# Fitting a minibinder to a DUF4265 domain

A tyrosine on a loop marks one side of the binding site on this bacterial DUF4265 domain-containing protein. From there the site runs across a set of strands to further loops and a helix. A 67-residue minibinder meets it with two helices.

Target sequence: MSEKLFFELDVEDGYPPVAEESLWVEKLDNSLLRIDNIPFYTKEVSLGDIVSYTIKDGVYYFNSIVKHSDNSTIRVVFLNKTVDIDEIYRSMEKCGCEIEKMSTTFWALSVKTLSDFEKITFKLEELESQLILDFELGKLSFEVEKSLPNT

Starting binder: QSEEEAIRAFRIRRLRRLKRRYREAKRNGETSEARMLLHLIRRLMRQLREEGGEDDDDIFDFDFDDQ

The predicted pose of the binder on its target:
């Protein structure tokens, strides 16, 4: 049975555009929740993370991560709408990411492995250099974080 | 240093494209895109100011009260 878990967001200068984000979760036998969709705004979790929660007025709120998944989250907004966006979507899926669309031009990506993350970010950096899209990193897996330059 | 100048030049081109896309998103009622784009614009403007570049005063002339 699908449930919603709510995340309080740190809004600064009107962004994120909402004070809370809800994510679908799967209830686990030990009173824990597994994140079951890709976040668009929160940087606290990624798809597949196992988390604890509190209850306020019958609503589940995020408390802490209990077990980190291997997934990393990326957010994408398209700058050039005249390109073949559907072809880019298919190209990204072939590189091993899962994609959820808020709209045709605003996406959240989940990437499971360091190898796939490197392929995906290489393609995103190429498209960014062509001013086709821009992207922002969300919560990264431990392995991906270790791989990034410490500058 | 010419690599740093090329990176800054690209960031300025990117900022101009972000501003154009933001205005389009506002006209078309693409609210989620507009908010994300404005966030990216603010972040890039801060980055450009911290670099201490001169000459492009109009890149920092952006109307944020258009909500």
């Amino acid at each position: 049975m699908s449930e919603k878990l709510f995340f309080e967001l740190d809004v600064e200068d009107g962004y994120p555009p909402v004070a809370e984000e809800s994510l679908w979760v799967e209830k686990l036998d030990n009173s824990l929740l597994r994140i079951d969709n890709i976040p668009f705004y929160t940087k606290e979790v990624s798809l597949g993370d196992i988390v604890s929660y509190t209850i306020k007025d019958g609503v589940y709120y995020f408390n802490s991560i209990v077990k980190h998944s291997d997934n990393s989250t990326i957010r994408v907004v398209f700058l050039n709408k005249t390109v073949d966006i559907d072809e880019i979507y298919r190209s990204m899926e072939k590189c091993g990411c899962e994609i959820e669309k808020m709209s045709t031009t605003f996406w959240a990506l989940s990437v499971k492995t360091l190898s796939d993350f490197e392929k995906i970010t290489f393609k995103l950096e190429e498209l960014e250099s062509q001013l086709i899209l821009d992207f922002e990193l969300g919560k990264l897996s431990f392995e991906v974080e270790k791989s990034l330059p410490n500058t | 240093q010419s690599e740093e100048e090329a990176i800054r030049a690209f960031r300025i081109r990117r900022l101009r494209r972000l501003k154009r896309r933001y205005r389009e998103a506002k006209r078309n009622g693409e609210t989620s895109e507009a908010r994300m784009l404005l966030h990216l614009i603010r972040r890039l403007m801060r980055q450009l100011r911290e670099e201490g570049g001169e000459d492009d005063d109009d890149i920092f002339d952006f109307d944020f009260d258009d909500q």

Binding was never measured; every structure and outcome here comes from a computational prediction. Each design is made from the best one so far, called the template, and compared with it.

## The second helix and the target's strands

Does the Phe10Tyr/Glu24Leu/Met36Arg/His39Phe design show enhanced affinity over the starting template?

Prediction: No, diminished. In the template, Phe10 rests on the target's Ser129 and Leu131, and Glu24 grazes target Lys81. Met36 lies against the target's Tyr15, Val77, Phe106 and Glu136, while His39 touches Tyr15 and hydrogen-bonds to Glu136. The new design has no reliable pose. Arginine may suit that largely hydrophobic patch poorly, and phenylalanine cannot keep the histidine's hydrogen bond, but the four effects cannot be separated.

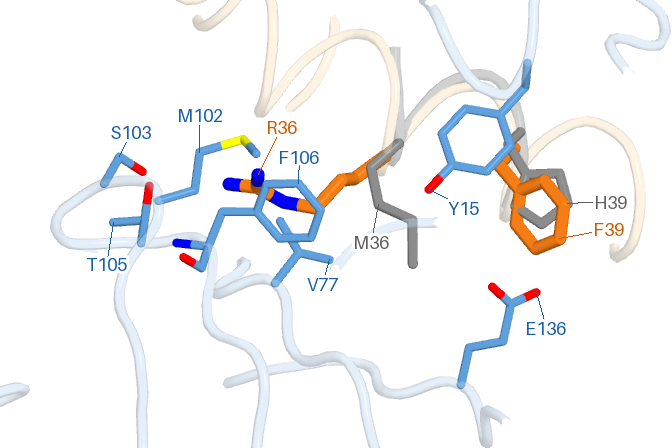
Met36Arg and His39Phe overlaid on the template's pose near target Tyr15, Val77, Phe106 and Glu136, with old side chains gray, new ones orange and target residues blue. Dashes in these pictures mark polar contacts in a single prediction; a bond that most other predictions lack is treated as absent in the text.

Does Arg43Asp make the binder bind the target better?

Prediction: No, it binds worse. Arg43, on the binder's second helix, forms a salt bridge with the target's Glu136. Aspartate is shorter and negatively charged, so it probably turns attraction into repulsion, and the model cannot place the binder with confidence.

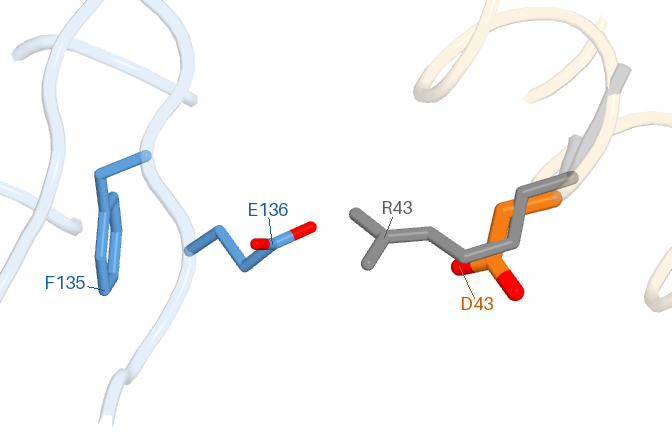
Arg43Asp beside the target's Phe135 and Glu136.

What does Arg17Gly/Glu24Tyr/Met36Ser/Arg42Ser do to the strength of the complex?

Prediction: It weakens it greatly, leaving the pose uncertain. The binder's Arg17 lies against target Leu79 and Leu131, and its Arg42 touches target Asp13 and hydrogen-bonds to that residue's backbone. Shrinking these two and Met36 plausibly strips contact from three places at once, and glycine may also loosen the first helix. The role of Glu24Tyr, at the rim, is unknown.

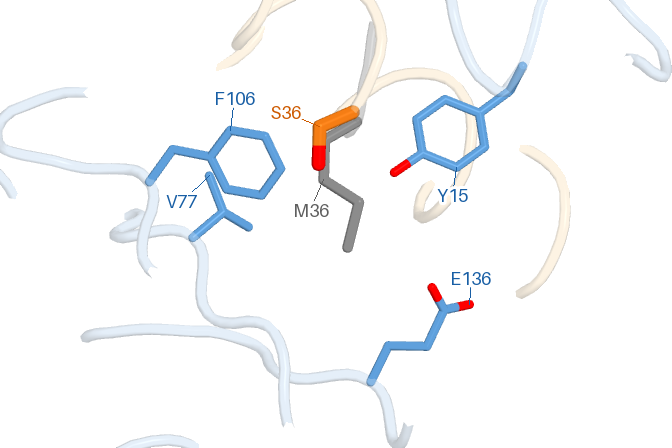
Met36Ser overlaid on the template's pose, with target Tyr15, Val77, Phe106 and Glu136.

How does Leu40Gln look for binding?

Prediction: Very poor; binding deteriorates sharply. Leu40, on the binder's second helix, packs against the target's Asp134. A polar amide might seem a natural partner for an aspartate, yet no dependable pose emerges. The likely lesson is that leucine's shape and hydrophobic bulk matter here, even beside a charge.

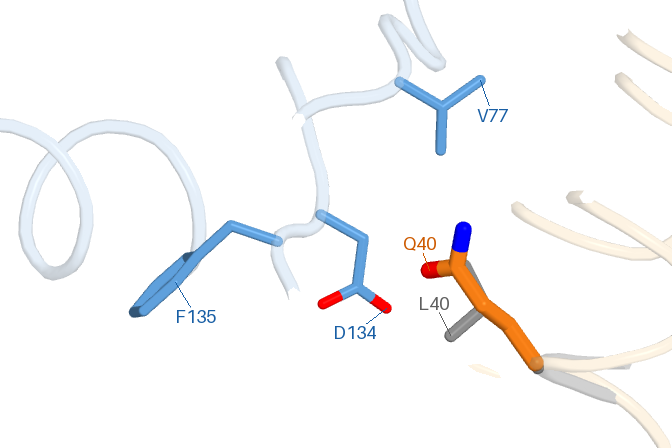
Leu40Gln overlaid on the template's pose, with target Val77, Asp134 and Phe135.

Does Phe10Glu/Glu33Ser/Arg42Phe/Arg43Lys help, hurt or make no difference?

Prediction: It hurts badly, and the binder's placement becomes unclear. The binder's Glu33 rests on target Val77 and Phe106 and hydrogen-bonds to Ser103 and Thr105, partners that serine may be too short to reach. Phenylalanine at binder position 42 has no side-chain donor for the target's Asp13 backbone. Lys43 keeps its charge with less reach, and Glu10 brings a charge toward target Leu131. Any of these could contribute.

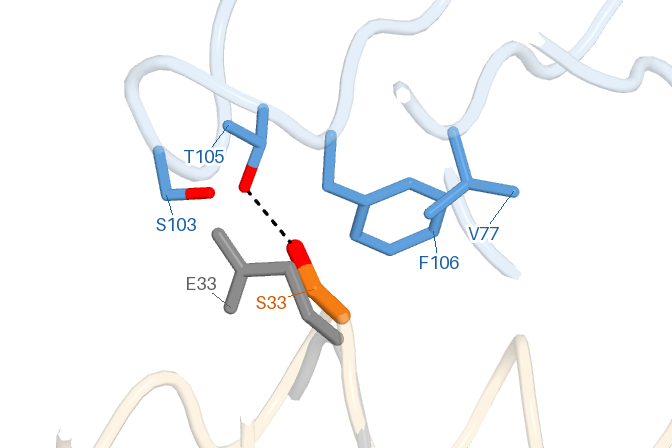
Glu33Ser with the target's Val77, Ser103, Thr105 and Phe106.

Does Glu30Asp/Met36Tyr/His39Ile/Arg43Asn give higher affinity than the template?

Prediction: No, far lower. Glu30, in the loop between the binder's helices, forms a salt bridge with target Lys81 that a shorter acid could strain. Ile39 cannot hydrogen-bond through its side chain to target Glu136, and Asn43 has no charge to pair with it. With these changes alongside and no trustworthy pose, Tyr36 cannot be judged separately.

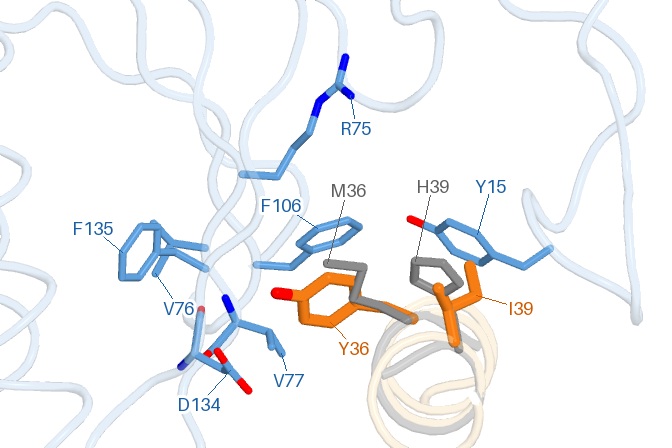
Met36Tyr and His39Ile overlaid on the template's pose, near target Tyr15, Arg75, Val77 and Phe106.

## Around the target's Val77, Leu79 and Leu131

Does Arg13Thr make the binder hold the target more tightly?

Prediction: No, it binds worse, with no settled pose. Arg13, on the binder's first helix, only brushes the target's Leu131, so the contacts do not explain the loss. Threonine's lower helix propensity or the missing positive charge might be responsible.

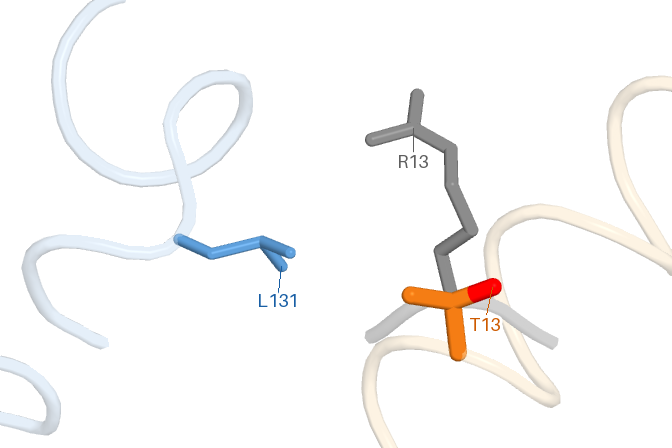
Arg13Thr beside the target's Leu131.

What does Leu37Arg do to the strength of the complex?

Prediction: It weakens it severely. The binder's Leu37 makes a hydrophobic contact with the target's Val77. Arginine probably forces a long, charged side chain into a place with little to solvate it, and the model finds no convincing arrangement.

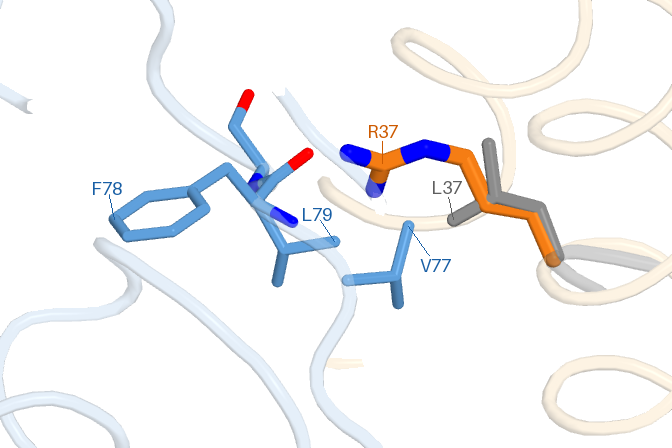
Leu37Arg overlaid on the template's pose, with target Val77, Phe78 and Leu79.

How does Arg21Tyr look for binding?

Prediction: Very poor; binding falls steeply. Arg21, on the binder's first helix, hydrogen-bonds to the target's Phe78 backbone and Thr105, and lies along Leu79 and Lys81. Tyrosine would remove the like-charge pairing with that lysine, but the pose becomes unreliable. A rigid ring with one hydroxyl presumably cannot replace arginine's flexible reach and multiple donors.

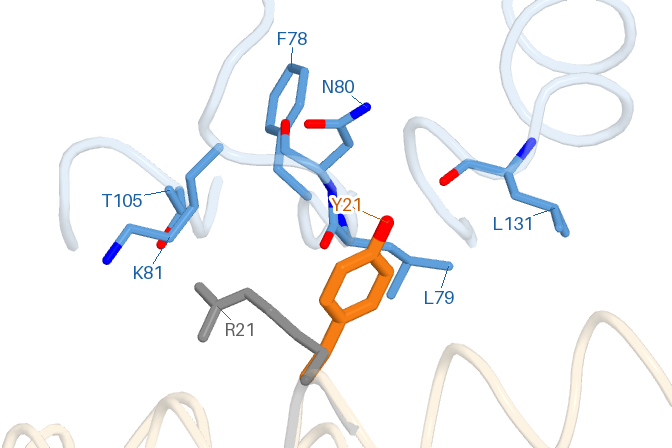
Arg21Tyr overlaid on the template's pose, with target Phe78, Leu79, Lys81 and Thr105.

## The Tyr15 loop and the neighbouring contacts

Is Arg35Ala helpful, harmful or neutral?

Prediction: Helpful. Arg35, on the binder's second helix, hydrogen-bonds to the target's Gly14 backbone and touches Pro17. Alanine gives up that bond but packs against both Tyr15 and Pro17. Elsewhere, the binder's Glu24 gains a salt bridge with target Lys81. A small, helix-favoring residue may let the helix settle more comfortably against the loop. This design becomes the template.

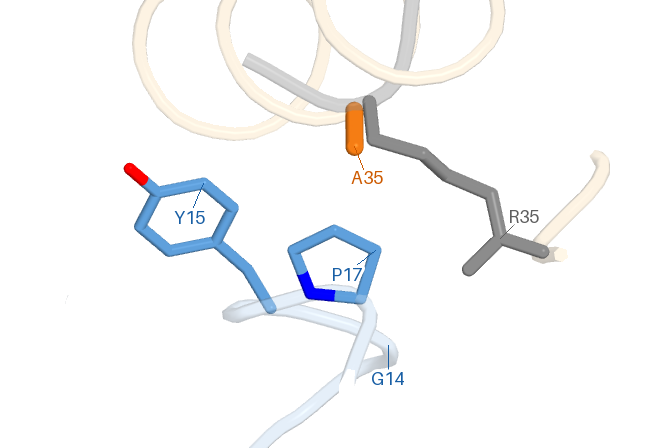
Arg35Ala with the target's Gly14, Tyr15 and Pro17.

Does the Leu18Ala design show enhanced affinity over this template?

Prediction: No, greatly diminished. Leu18, on the binder's first helix, packs against the target's Leu79. A methyl group probably leaves a gap where the two leucines meet, and no firm pose is found.

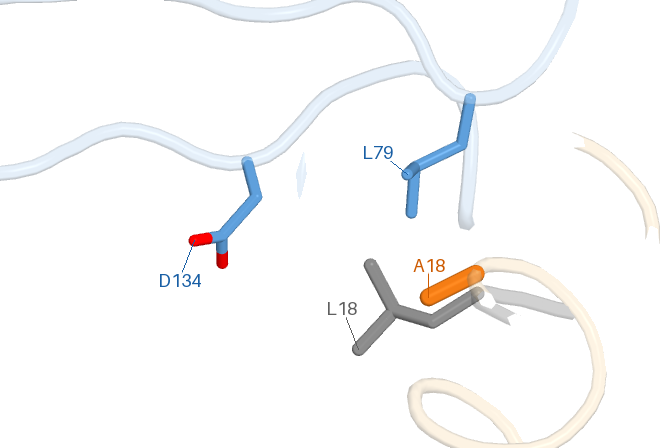
Leu18Ala with the target's Leu79 and Asp134.

Does Leu18Lys/Asn28Leu/Ser32Asp/Ala35Lys make the binder bind better?

Prediction: No, it binds much worse, and its position is in doubt. The binder's Ser32 sits against target Met102 and Phe106, while its Asn28 only skims target Lys81. The replacements at binder positions 18, 32 and 35 all put charges against largely nonpolar surfaces, a plausible shared cause. The loss of Leu18 could be enough, given the previous design.

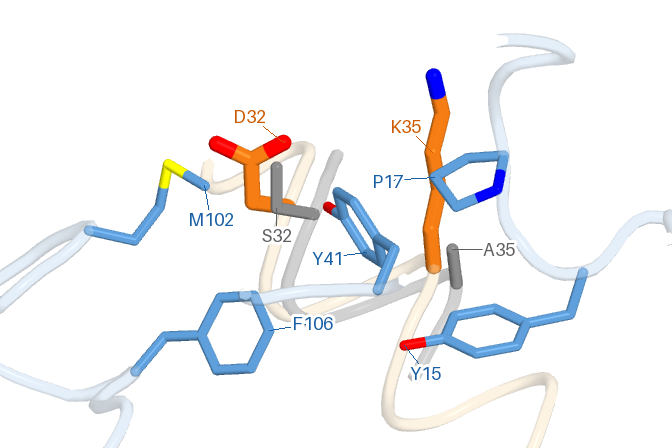
Ser32Asp and Ala35Lys near the target's Tyr15, Pro17, Met102 and Phe106.

What does Met36Phe do to the strength of the complex?

Prediction: It strengthens it. In this template, Met36 touches the target's Tyr15, Val77 and Phe106. Phenylalanine keeps all three and also reaches Arg75 and Glu136, while the binder's Arg43 adds packing to its salt bridge with Glu136. The broad, nonpolar ring seems to fill this patch more completely. The earlier tyrosine here carried a hydroxyl and came with other replacements, so the results need not conflict. Phe36 joins Ala35 in the template.

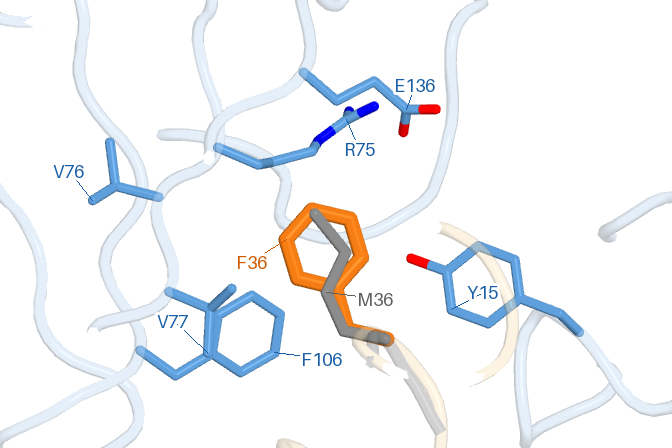
Met36Phe among the target's Tyr15, Arg75, Val77, Phe106 and Glu136.

How does Ala35Val/Phe36Lys/Arg42Lys/Arg43Leu look for binding?

Prediction: Very poor; binding drops heavily and no clear pose remains. Lys36 trades the binder's well-packed ring for a charge, and Leu43 cannot form the salt bridge with target Glu136. Val35 adds a branch beside target Pro17, and Lys42 may reach the target's Asp13 backbone less well. The first two are the likeliest causes, though neither is isolated.

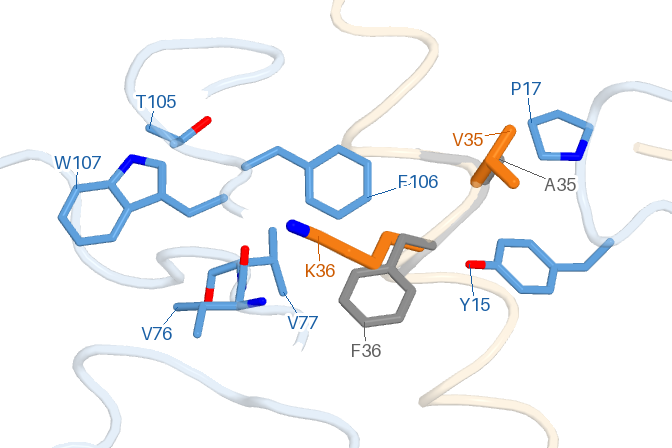
Phe36Lys and Ala35Val overlaid on the template's pose, near target Tyr15, Pro17, Val77 and Phe106.

## The margins and the second helix

Does Phe10Thr help, hurt or make no difference?

Prediction: It makes little difference. The binder's Phe10 rests on target Ser129 and Leu131, whereas threonine makes no lasting contact. This packing appears dispensable, which suggests that the earlier designs altering Phe10 suffered from more than losing it. The template keeps phenylalanine.

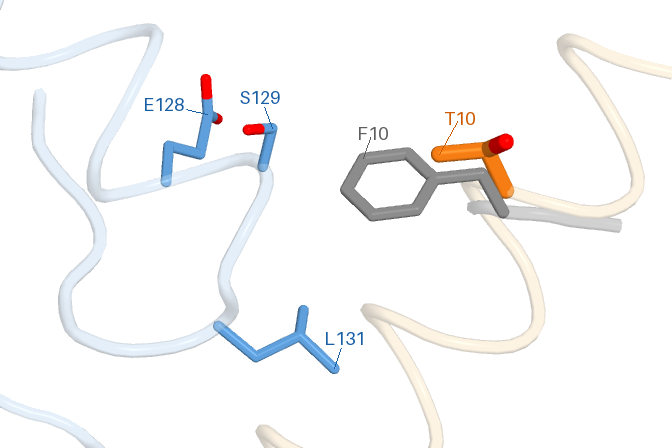
Phe10Thr near the target's Glu128, Ser129 and Leu131.

Does Glu54Gly give higher affinity than the template?

Prediction: No, comparable. Position 54 lies in a loop after the binder's second helix, and neither residue there touches the target consistently. That probably explains the lack of effect, and Glu54 stays.

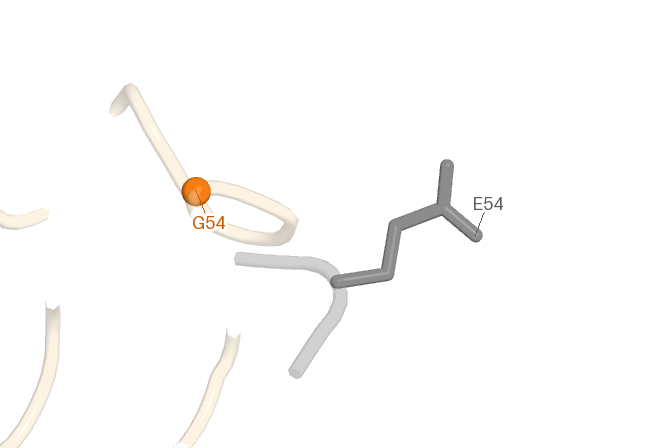
Glu54Gly with the old binder overlaid on the new pose and no target residue close enough to draw.

Does Ala35Asp/Leu37Ala/His39Met/Arg43Ile make the binder bind better?

Prediction: No, it binds far worse, without a credible pose. Asp35 puts a charge beside target Pro17, and Ala37 offers less surface to target Val77. Met39 and Ile43 remove the binder's hydrogen bond and salt bridge to target Glu136. These losses along one helix may compound, but their shares are unknown.

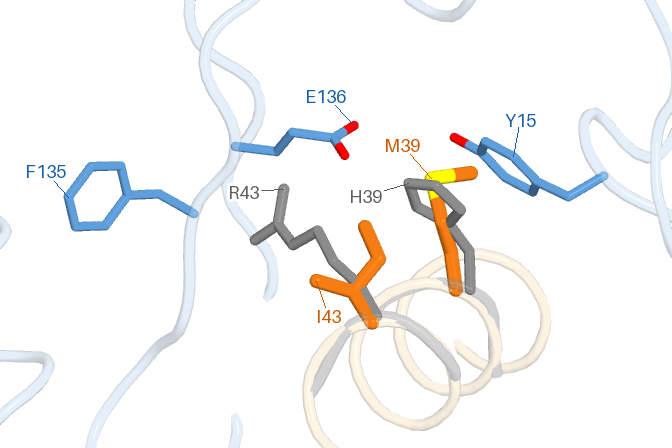
His39Met and Arg43Ile overlaid on the template's pose, with target Tyr15, Phe135 and Glu136.

What does Lys26Arg/Glu33Asp/Leu38Ala/Glu50Ala do to the strength of the complex?

Prediction: It strengthens it. The binder's Asp33 keeps the hydrogen bonds to target Ser103 and Thr105 but loses glutamate's packing on Val77 and Phe106. Binder positions 26, 38 and 50 make no persistent target contact before or after. The contacts do not account for the gain, and no single replacement can claim it. All four are carried forward.

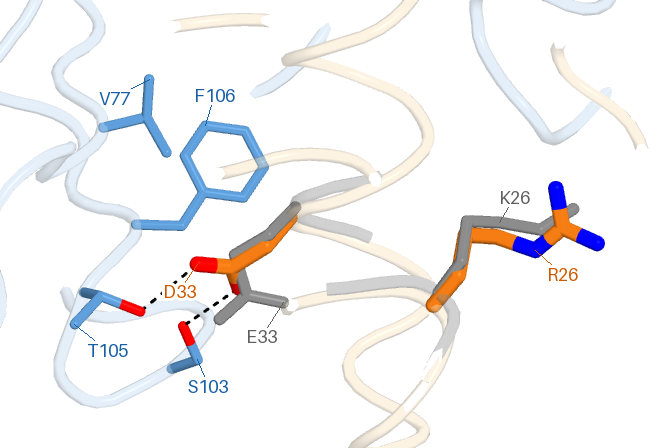
Glu33Asp and Lys26Arg, shown with the target's Val77, Ser103, Thr105 and Phe106.

## The whole interface

The best design carries Lys26Arg/Glu33Asp/Arg35Ala/Met36Phe/Leu38Ala/Glu50Ala. It is predicted to bind far better than the starting binder, with a confidently modelled interface.

Final binder: QSEEEAIRAFRIRRLRRLKRRYREARRNGETSDAAFLAHLIRRLMRQLRAEGGEDDDDIFDFDFDDQ

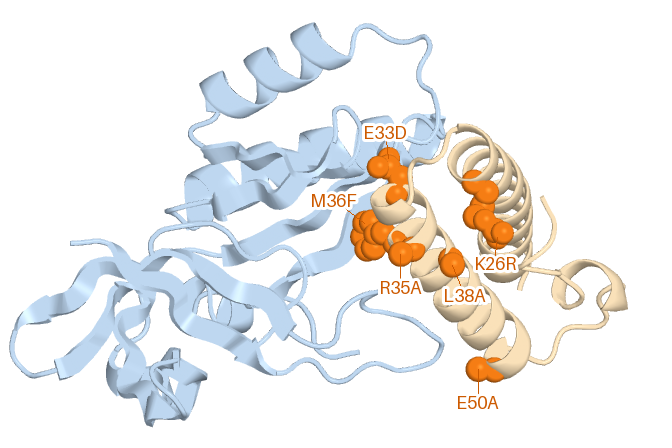
The final complex, with the target pale blue, the binder pale orange and side chains that differ from the start as orange spheres.

The predictions favor a hydrophobic center on the binder: phenylalanine at 36 among the target's Tyr15, Val77 and Phe106, and leucines at 18, 37 and 40 against target Leu79, Val77 and Asp134. Beside the target's Tyr15 and Pro17, they prefer a small alanine at binder position 35 to arginine.

Around that center, they favor the binder's Arg21 for hydrogen bonds to target Phe78 and Thr105, Arg43 for pairing with target Glu136, and Arg13 for reasons that remain unclear. An acid at binder position 33 holds target Ser103 and Thr105. The binder's Arg14, bridging to target Glu128 and Asp134, is never varied, and its Arg17, Glu30, Ser32, His39 and Arg42 change only in groups, so the case for keeping them rests mainly on their contacts.

Binder positions 10 and 54 tolerate at least threonine and glycine, respectively. The predictions argue against shrinking Leu18, putting charged or polar side chains in place of the central leucines, exchanging Arg21 for tyrosine, or facing the target's Glu136 with an acid at binder position 43.